A tryptophan sits on one strand of the tRNA pseudouridine synthase from Aphanomyces, the target for this 63-residue minibinder. The structures and binding outcomes described here were all predicted by computer, and none was measured.

Target sequence: MATTSPAPAEPAADDGRPRKRNKRDKSYGSYLPLGSALRTYCATVSYDGSGFIGFQLQDLQDANKSNGAAAARTVQRVLEDALKRTTGETIRLRFASRTDKGVHAVGQVIAFASAVAIDDDSNDDTSVFLRAINNRLPDDVVITAMTRRVPADFEPRRQNKAKCYIYRLRHGATRLPLQRHQVWQMAKPLNVDAMVEAAGFLQSDEAQDFRMFTPSKALDEATSTWCTVTKVHLHTDADQILHVQVVGNRFLYKMVRTIVGVLVDVGLGKLTPQQVRDMVTHPTDRTLVAGAPPHGLVLQWIQLKECFEQS

Starting binder: MLLMIHVLPREVDGRSVLYRYIAERDADGRITVEIRADDEGRFRFVERRRVADVDEARALIDS

Predicted starting complex, target first:
């Protein structure tokens, strides 16, 4: 017979205060102090996208499709639920970049307003608040840093100056099961030198027309297809993982995955580097090359705009 | 003004330690990178360095 500690038992104290109560934390965040004013918090979030249908909340109809068997999860919902359980507040967070189903992040940037006031503002010590939120997050999401050193009207989506994605792939080798969720693996070897040449045509300090690197149905009249992709860099690490680093000021829907898919087609000999150059210098309405699978893609970091910069 | 906040692992004495970098432009127009290291779930101060521009801040973070 298991003997439980009598956590609800009244203490023997004469003053009526509980003594020797079970210190099991019912909800750590329920006891965080709330001030009278909202403060803007900025945080970095890391997540394994494998268990999610994407970052952004889905509409009500899509959410209902998953009822009954396994609830569809979004990273935003998980974070907002943890914030609610931590602070008692209903918080709608804002974020810098939407990531698609299965895409990972090391450095997603979010912002939210909360009345929590537990740190000395001059030291920006958010560690207690950050730890309380993380205690309410599942194993596949974590807040890695948090700061109040942002303007009250901080809006991460509008203040994105540059983003870096890294795509990981492994080629010409037997697949490794422990990498199946974060590396695109293929048995055929890739001609990396040809891929490097093609990457050079996609990389520019000037804007180029990337309309061929997004599904045509995602385009509308109001959406510019001109993007500045300042880096497309290929590097093979000691574990023989080929990293494709892509840095740009903005990206169209599925654009980075399509860049990687095009580079892989070059590596397979299905496209020449010159054909890739033509895709940005003389784009057509041709059918989009199949994008790389999402599980190889990581949102690595976001650089924010300055208050005085002209965007 | 916040320019960048990034967390990534670094090898220190054979151990992988998470480092937090916060890059900001201060009131006099210089860019400062604050560096902290994870210490049992808290980011302990390591260094604050002035850099000339955003490219130097990025290079410091990527080093």
């Amino acid at each position: 017979m298991a003997t439980t500690s009598p956590a609800p038992a009244e203490p023997a104290a004469d003053d009526g205060r509980p003594r020797k109560r079970n210190k099991r934390d019912k909800s750590y965040g329920s006891y965080l102090p709330l001030g009278s004013a909202l403060r803007t918090y900025c945080a970095t979030v890391s997540y394994d996208g494998s268990g999610f249908i994407g970052f952004q909340l889905q509409d009500l109809q899509d959410a209902n499709k998953s009822n009954g068997a396994a609830a569809a999860r979004t990273v935003q919902r998980v974070l907002e639920d943890a914030l609610k359980r931590t602070t008692g507040e209903t918080i709608r967070l804002r974020f810098a970049s939407r990531t698609d189903k299965g895409v990972h992040a090391v450095g997603q940037v979010i912002a939210f307003a909360s009345a929590v006031a537990i740190d000395d503002d001059s030291n920006d010590d958010t560690s207690v608040f950050l730890r309380a939120i993380n205690n309410r997050l599942p194993d596949d999401v974590v807040i890695t840093a948090m700061t109040r050193r942002v303007p009250a009207d901080f809006e991460p989506r509008r203040q994105n100056k540059a983003k870096c994605y890294i795509y990981r792939l492994r080629h010409g080798a037997t697949r490794l099961p422990l990498q199946r969720h974060q590396v695109w693996q293929m048995a055929k070897p890739l001609n990396v030198d040809a891929m490097v040449e093609a990457a050079g045509f996609l990389q520019s300090d000037e804007a180029q027309d990337f309309r061929m690197f997004t599904p045509s149905k995602a385009l509308d009249e109001a959406t510019s297809t001109w993007c500045t992709v300042t880096k497309v860099h290929l590097h093979t690490d000691a574990d023989q993982i080929l990293h494709v680093q892509v840095v740009g000021n903005r990206f169209l829907y599925k654009m980075v995955r399509t860049i990687v898919g095009v580079l892989v087609d070059v590596g397979l000999g299905k496209l020449t580097p010159q054909q890739v150059r033509d895709m940005v210098t003389h784009p057509t309405d041709r059918t989009l090359v199949a994008g790389a699978p999402p599980h190889g893609l990581v949102l690595q970091w976001i650089q924010l705009k300055e208050c005085f910069e002209q965007s | 003004m916040l320019l960048m906040i990034h967390v990534l692992p670094r090898e220190v004495d054979g151990r992988s330690v998470l480092y937090r970098y916060i890059a900001e432009r201060d009131a006099d127009g210089r860019i400062t990178v604050e560096i902290r290291a994870d210490d049992e779930g808290r980011f302990r101060f390591v260094e604050r360095r002035r850099v000339a521009d955003v490219d130097e801040a990025r290079a410091l973070i990527d080093s």

The first mutant carried I5V, in the binder's first strand. Put simply, it was predicted to stick less tightly than the starting design, so I5 stayed. Neither version had a reliable placement on the target, leaving no contacts to explain the difference.

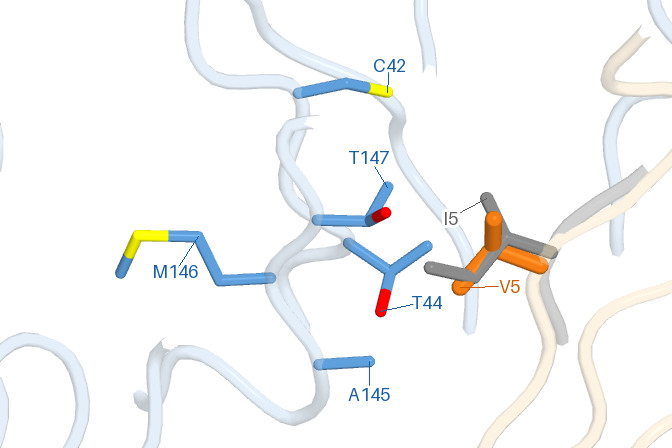
The binder's I5V swap near target T44, A145 and T147, with the old side chain gray, the new one orange and target residues blue. Throughout, dashed lines are the polar contacts of just the one model drawn; some don't hold up in repeat predictions, and the text doesn't count them.

The V54I mutant, in the helix, was a keeper, predicted to bind better. The binder now settled into a defined position, with I54 against target Q303. The extra carbon may have helped it reach that glutamine.

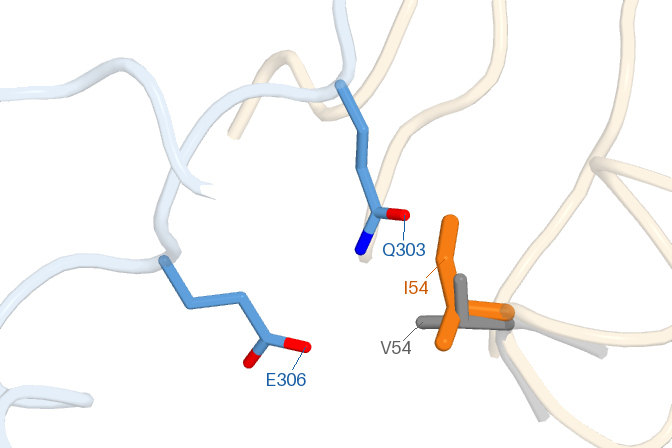
V54I with target Q303 and E306.

With V7M, in the first strand, the modelled interface was likely worse than that of the best design so far, and valine was retained. V7 had rested on target T144, whereas the mutant could not be placed with confidence. A short, branched residue probably suited both the strand and the small threonine better than flexible methionine did.

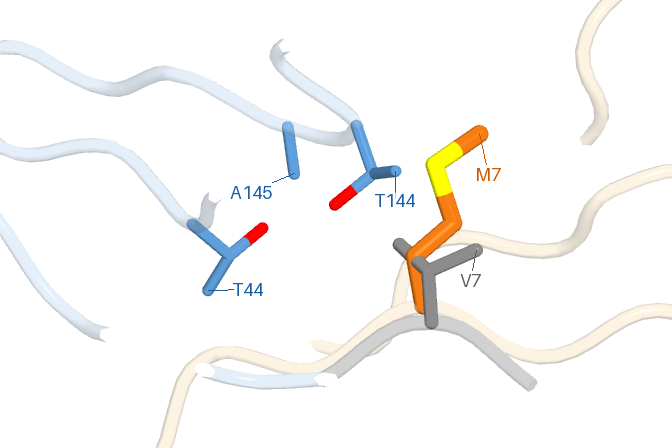
V7M with target T44, T144 and A145.

Together, E24W, G41E and R42D were predicted to make the binder stick less tightly, and all were discarded. E24, in the second strand, had formed a salt bridge with target R149. The backbone of loop residue G41 had hydrogen-bonded to target R131, while R42, in the fourth strand, sat near that same positive charge. The mutant had no dependable pose. Losing the salt bridge or glycine's flexibility may have outweighed any relief of repulsion, but the effects could not be separated.

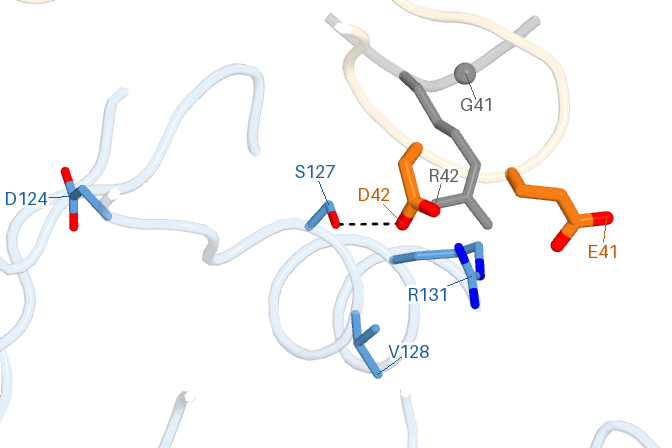
R42D and G41E with target D124, S127, V128 and R131.

The L3A mutant was one to drop, with weaker predicted binding. L3, in the first strand, had made a backbone-to-backbone hydrogen bond with target L304 and leaned on target E306. With alanine the docking became uncertain, which suggested that the backbone pairing needed support from side-chain packing.

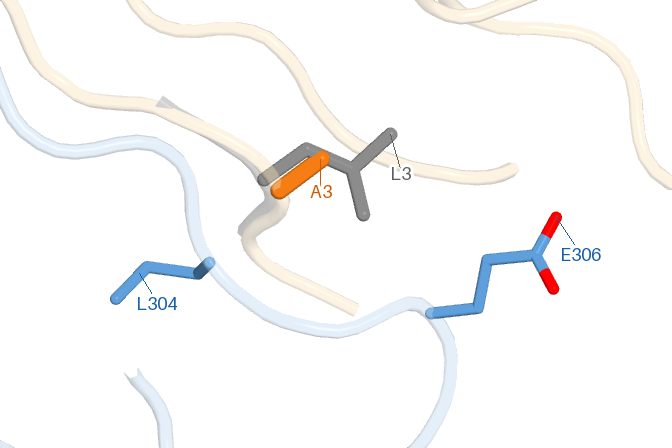
L3A with target L304 and E306.

Next door, M4I gave a computed interface about equal to that of the best design so far and was not adopted. Methionine had lain against the target's tryptophan, W301, while isoleucine only grazed target Q303. The contacts did not explain why that exchange cost so little.

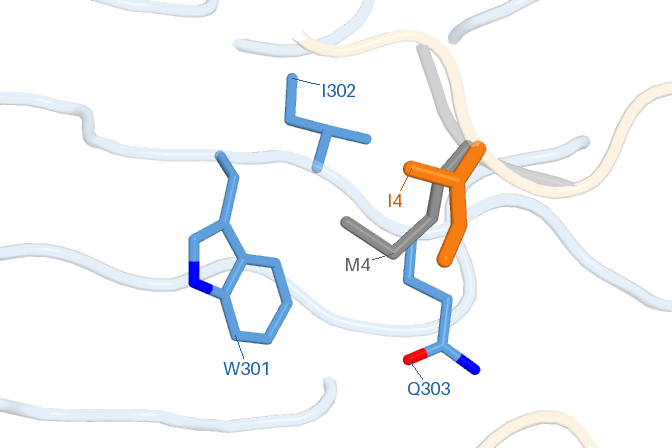
M4I with target W301, I302 and Q303.

L3Y was predicted to make the binder stick far less tightly, so leucine stayed. Its contacts with target L304 and E306 gave way to an unresolved arrangement. A rigid aromatic ring may have been too bulky where the two backbones met.

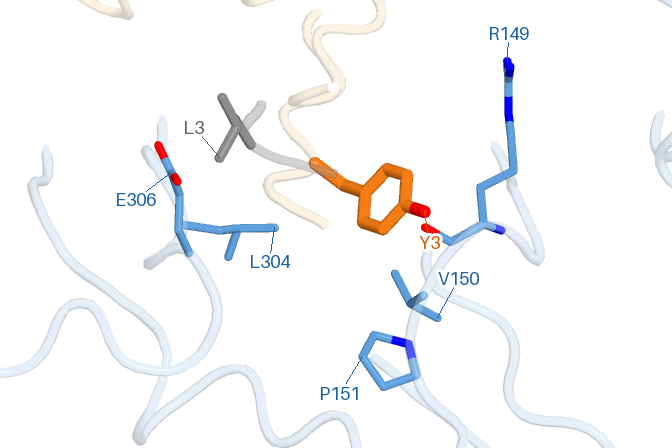
L3Y laid onto the earlier design's pose, with target R149, V150, P151, L304 and E306.

The I22Q mutant, in the second strand, bound better in the prediction and was kept alongside V54I. Isoleucine had lain against target R149; glutamine instead packed against target T147 and hydrogen-bonded to it. Binder R20 also gained a hydrogen bond to the backbone of target M146. An amide seemed to suit this polar patch, where a hydrocarbon could offer only packing.

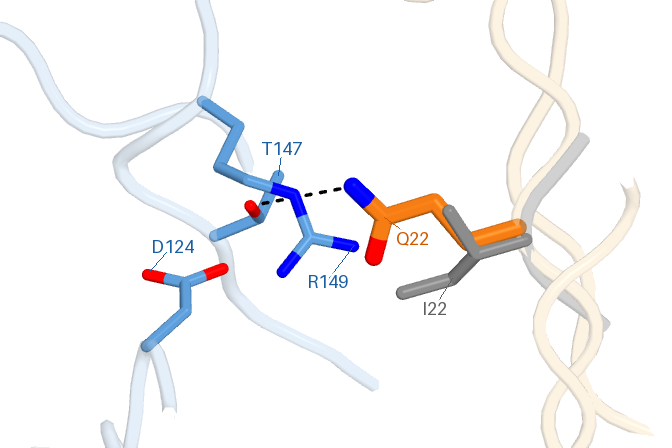
I22Q with target D124, T147 and R149.

For L3F, the modelled interface was far worse than that of the best design so far, and the swap was rejected. Leucine had still paired with target L304 and touched E306, but phenylalanine left no trustworthy pose. That pointed to the ring itself, more than tyrosine's hydroxyl, as the earlier problem.

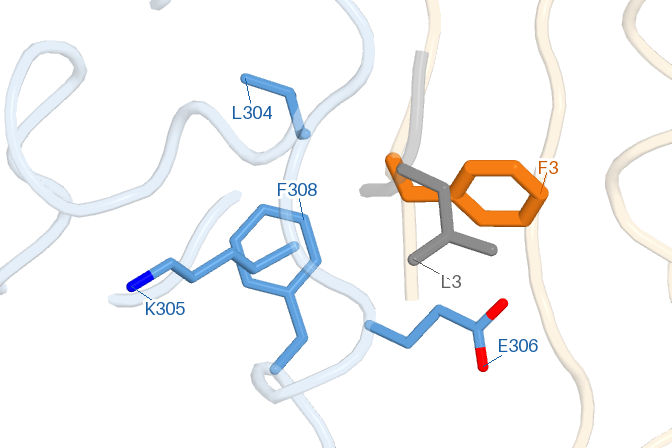
L3F with target L304, K305, E306 and F308.

Put simply, I5L was expected to make the binder stick more tightly, and it was carried forward. Isoleucine had contacted target T44, A145 and T147; leucine kept the first two and reached M146 in place of T147. The two side chains are the same size, so shape probably mattered. Branching farther from the backbone may have fitted better, consistent with the poorer showing of short valine.

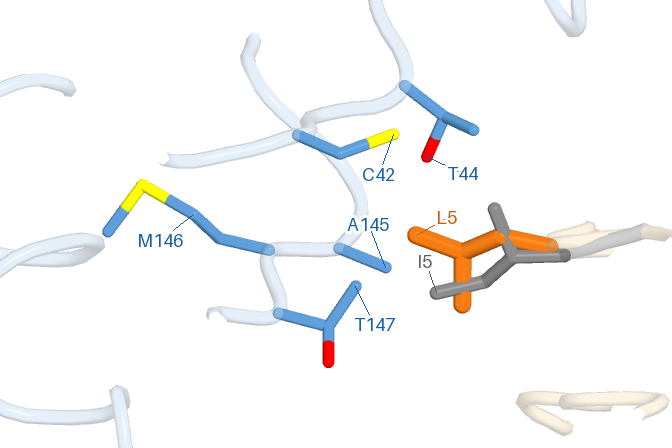
I5L with target C42, T44, A145, M146 and T147.

The L2V mutant, in the N-terminal loop, brought no real predicted gain or loss and was set aside. Leucine had nestled against target C42, V150 and L304, whereas valine made a backbone-to-backbone hydrogen bond with target R149. Elsewhere, binder M1 lost its packing against target C307, binder E34 its salt bridge to R149, and binder R36 its hydrogen bond to the target's N123 backbone. The changes apparently cancelled out.

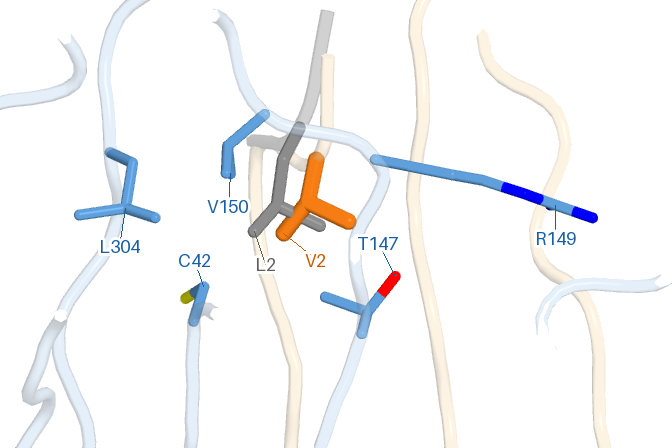
L2V with target C42, T147, R149, V150 and L304.

With L3E, the computed interface fell far below that of the best design so far, and leucine again remained. Where L3 had engaged target L304 and E306, the mutant had no convincing placement. Glutamate would have put a negative charge beside E306, so repulsion plausibly compounded the loss of nonpolar packing.

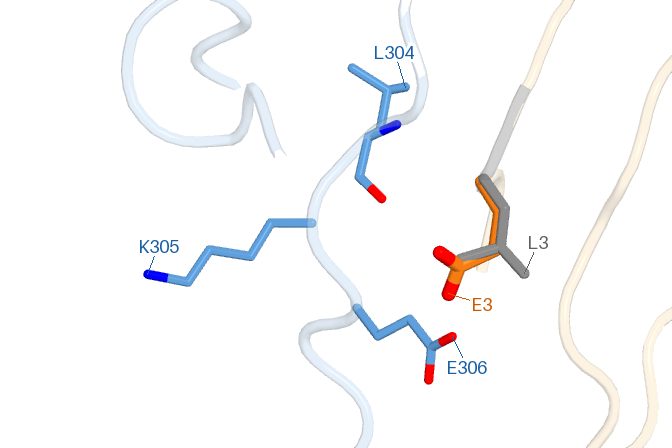
L3E laid onto the earlier design's pose, with target L304, K305 and E306.

L2V then returned with L8V and D62E, a combination predicted to stick more tightly, and all three swaps were kept. V2 again traded leucine's contacts for backbone pairing with target R149, and now also touched target T147. Position 8, in the first strand, had no consistent target contact before or after. In the helix, E62 preserved aspartate's hydrogen bonds to target Q245 and W301, along with its packing against the tryptophan.

Binder M1 meanwhile exchanged target C307 for F154, L304 and K305. Target R149 lost its salt bridge with binder E34, but also the nearby like charge of binder R36. Since L2V alone had been neutral, the gain presumably needed at least one companion, though no single swap could take the credit.

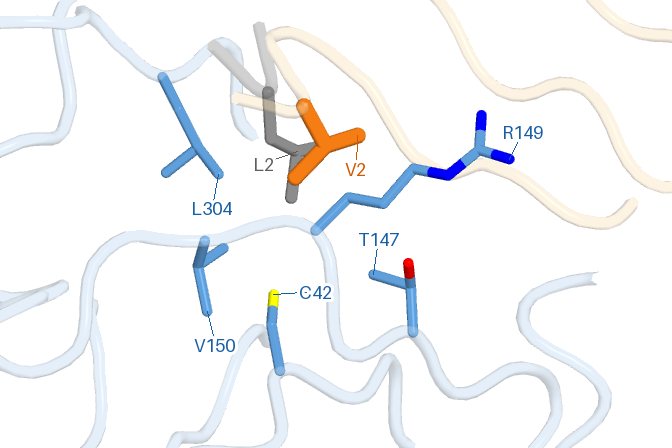
L2V in the combined mutant, with target C42, T147, R149, V150 and L304.

The H6I mutant, in the first strand, was a keeper, with better predicted binding. Histidine had lain against target Q300 and W301; isoleucine kept W301 and reached target V106. The backbone of binder L5 gained a hydrogen bond to target T44, although binder R25 and E62 stopped packing against target E306 and W301, respectively. A nonpolar, strand-favoring residue probably matched the valine and tryptophan better than polar histidine had.

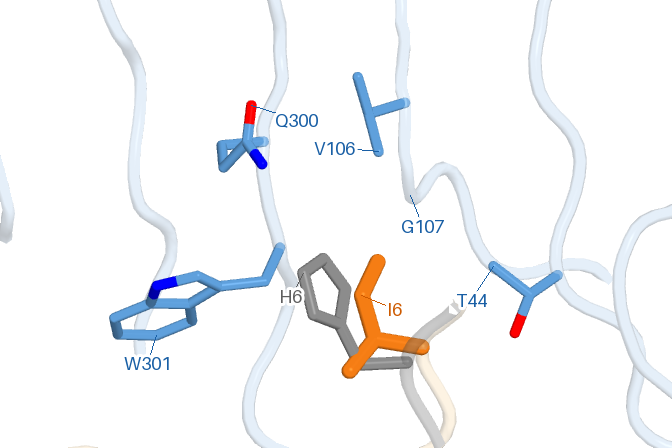
H6I with target T44, V106, G107, Q300 and W301.

That made the best design overall, carrying L2V, I5L, H6I, L8V, I22Q, V54I and D62E. It had a confidently modelled interface and was predicted to bind far better than the start.

Final binder: MVLMLIVVPREVDGRSVLYRYQAERDADGRITVEIRADDEGRFRFVERRRVADIDEARALIES

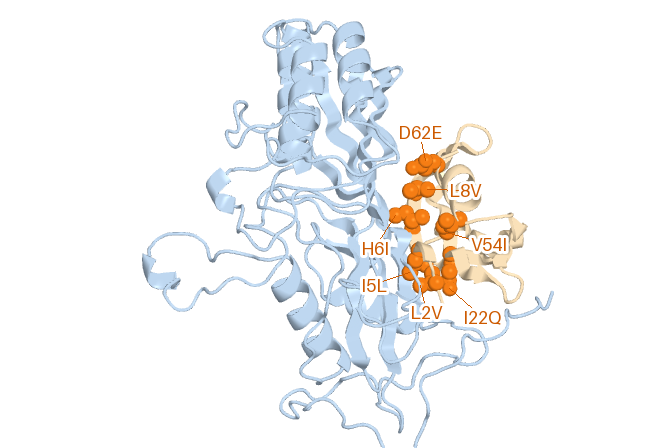
The whole final complex, with the target pale blue, the binder pale orange and side chains that differ from the start as orange spheres.

Against this target, the predictions favored a nonpolar N-terminal stretch whose backbone paired with target R149 and L304 through binder positions 2 and 3. They preferred leucine at 3, leucine at 5 against target A145 and M146, isoleucine at 6 against target V106 and W301, and compact valine at 7 against target T144. Position 2 tolerated leucine or valine, and position 4 methionine or isoleucine.

Around that core, they favored a hydrogen-bonding glutamine at 22 for target T147 and isoleucine at 54 for target Q303. Glutamates at 24 and 62 supplied partners for target R149 and for Q245 and W301, respectively, though neither was tested alone. The swaps to avoid were valine at 5, methionine at 7, the combination of E24W, G41E and R42D, and every replacement tried at 3, above all an aromatic ring or a negative charge.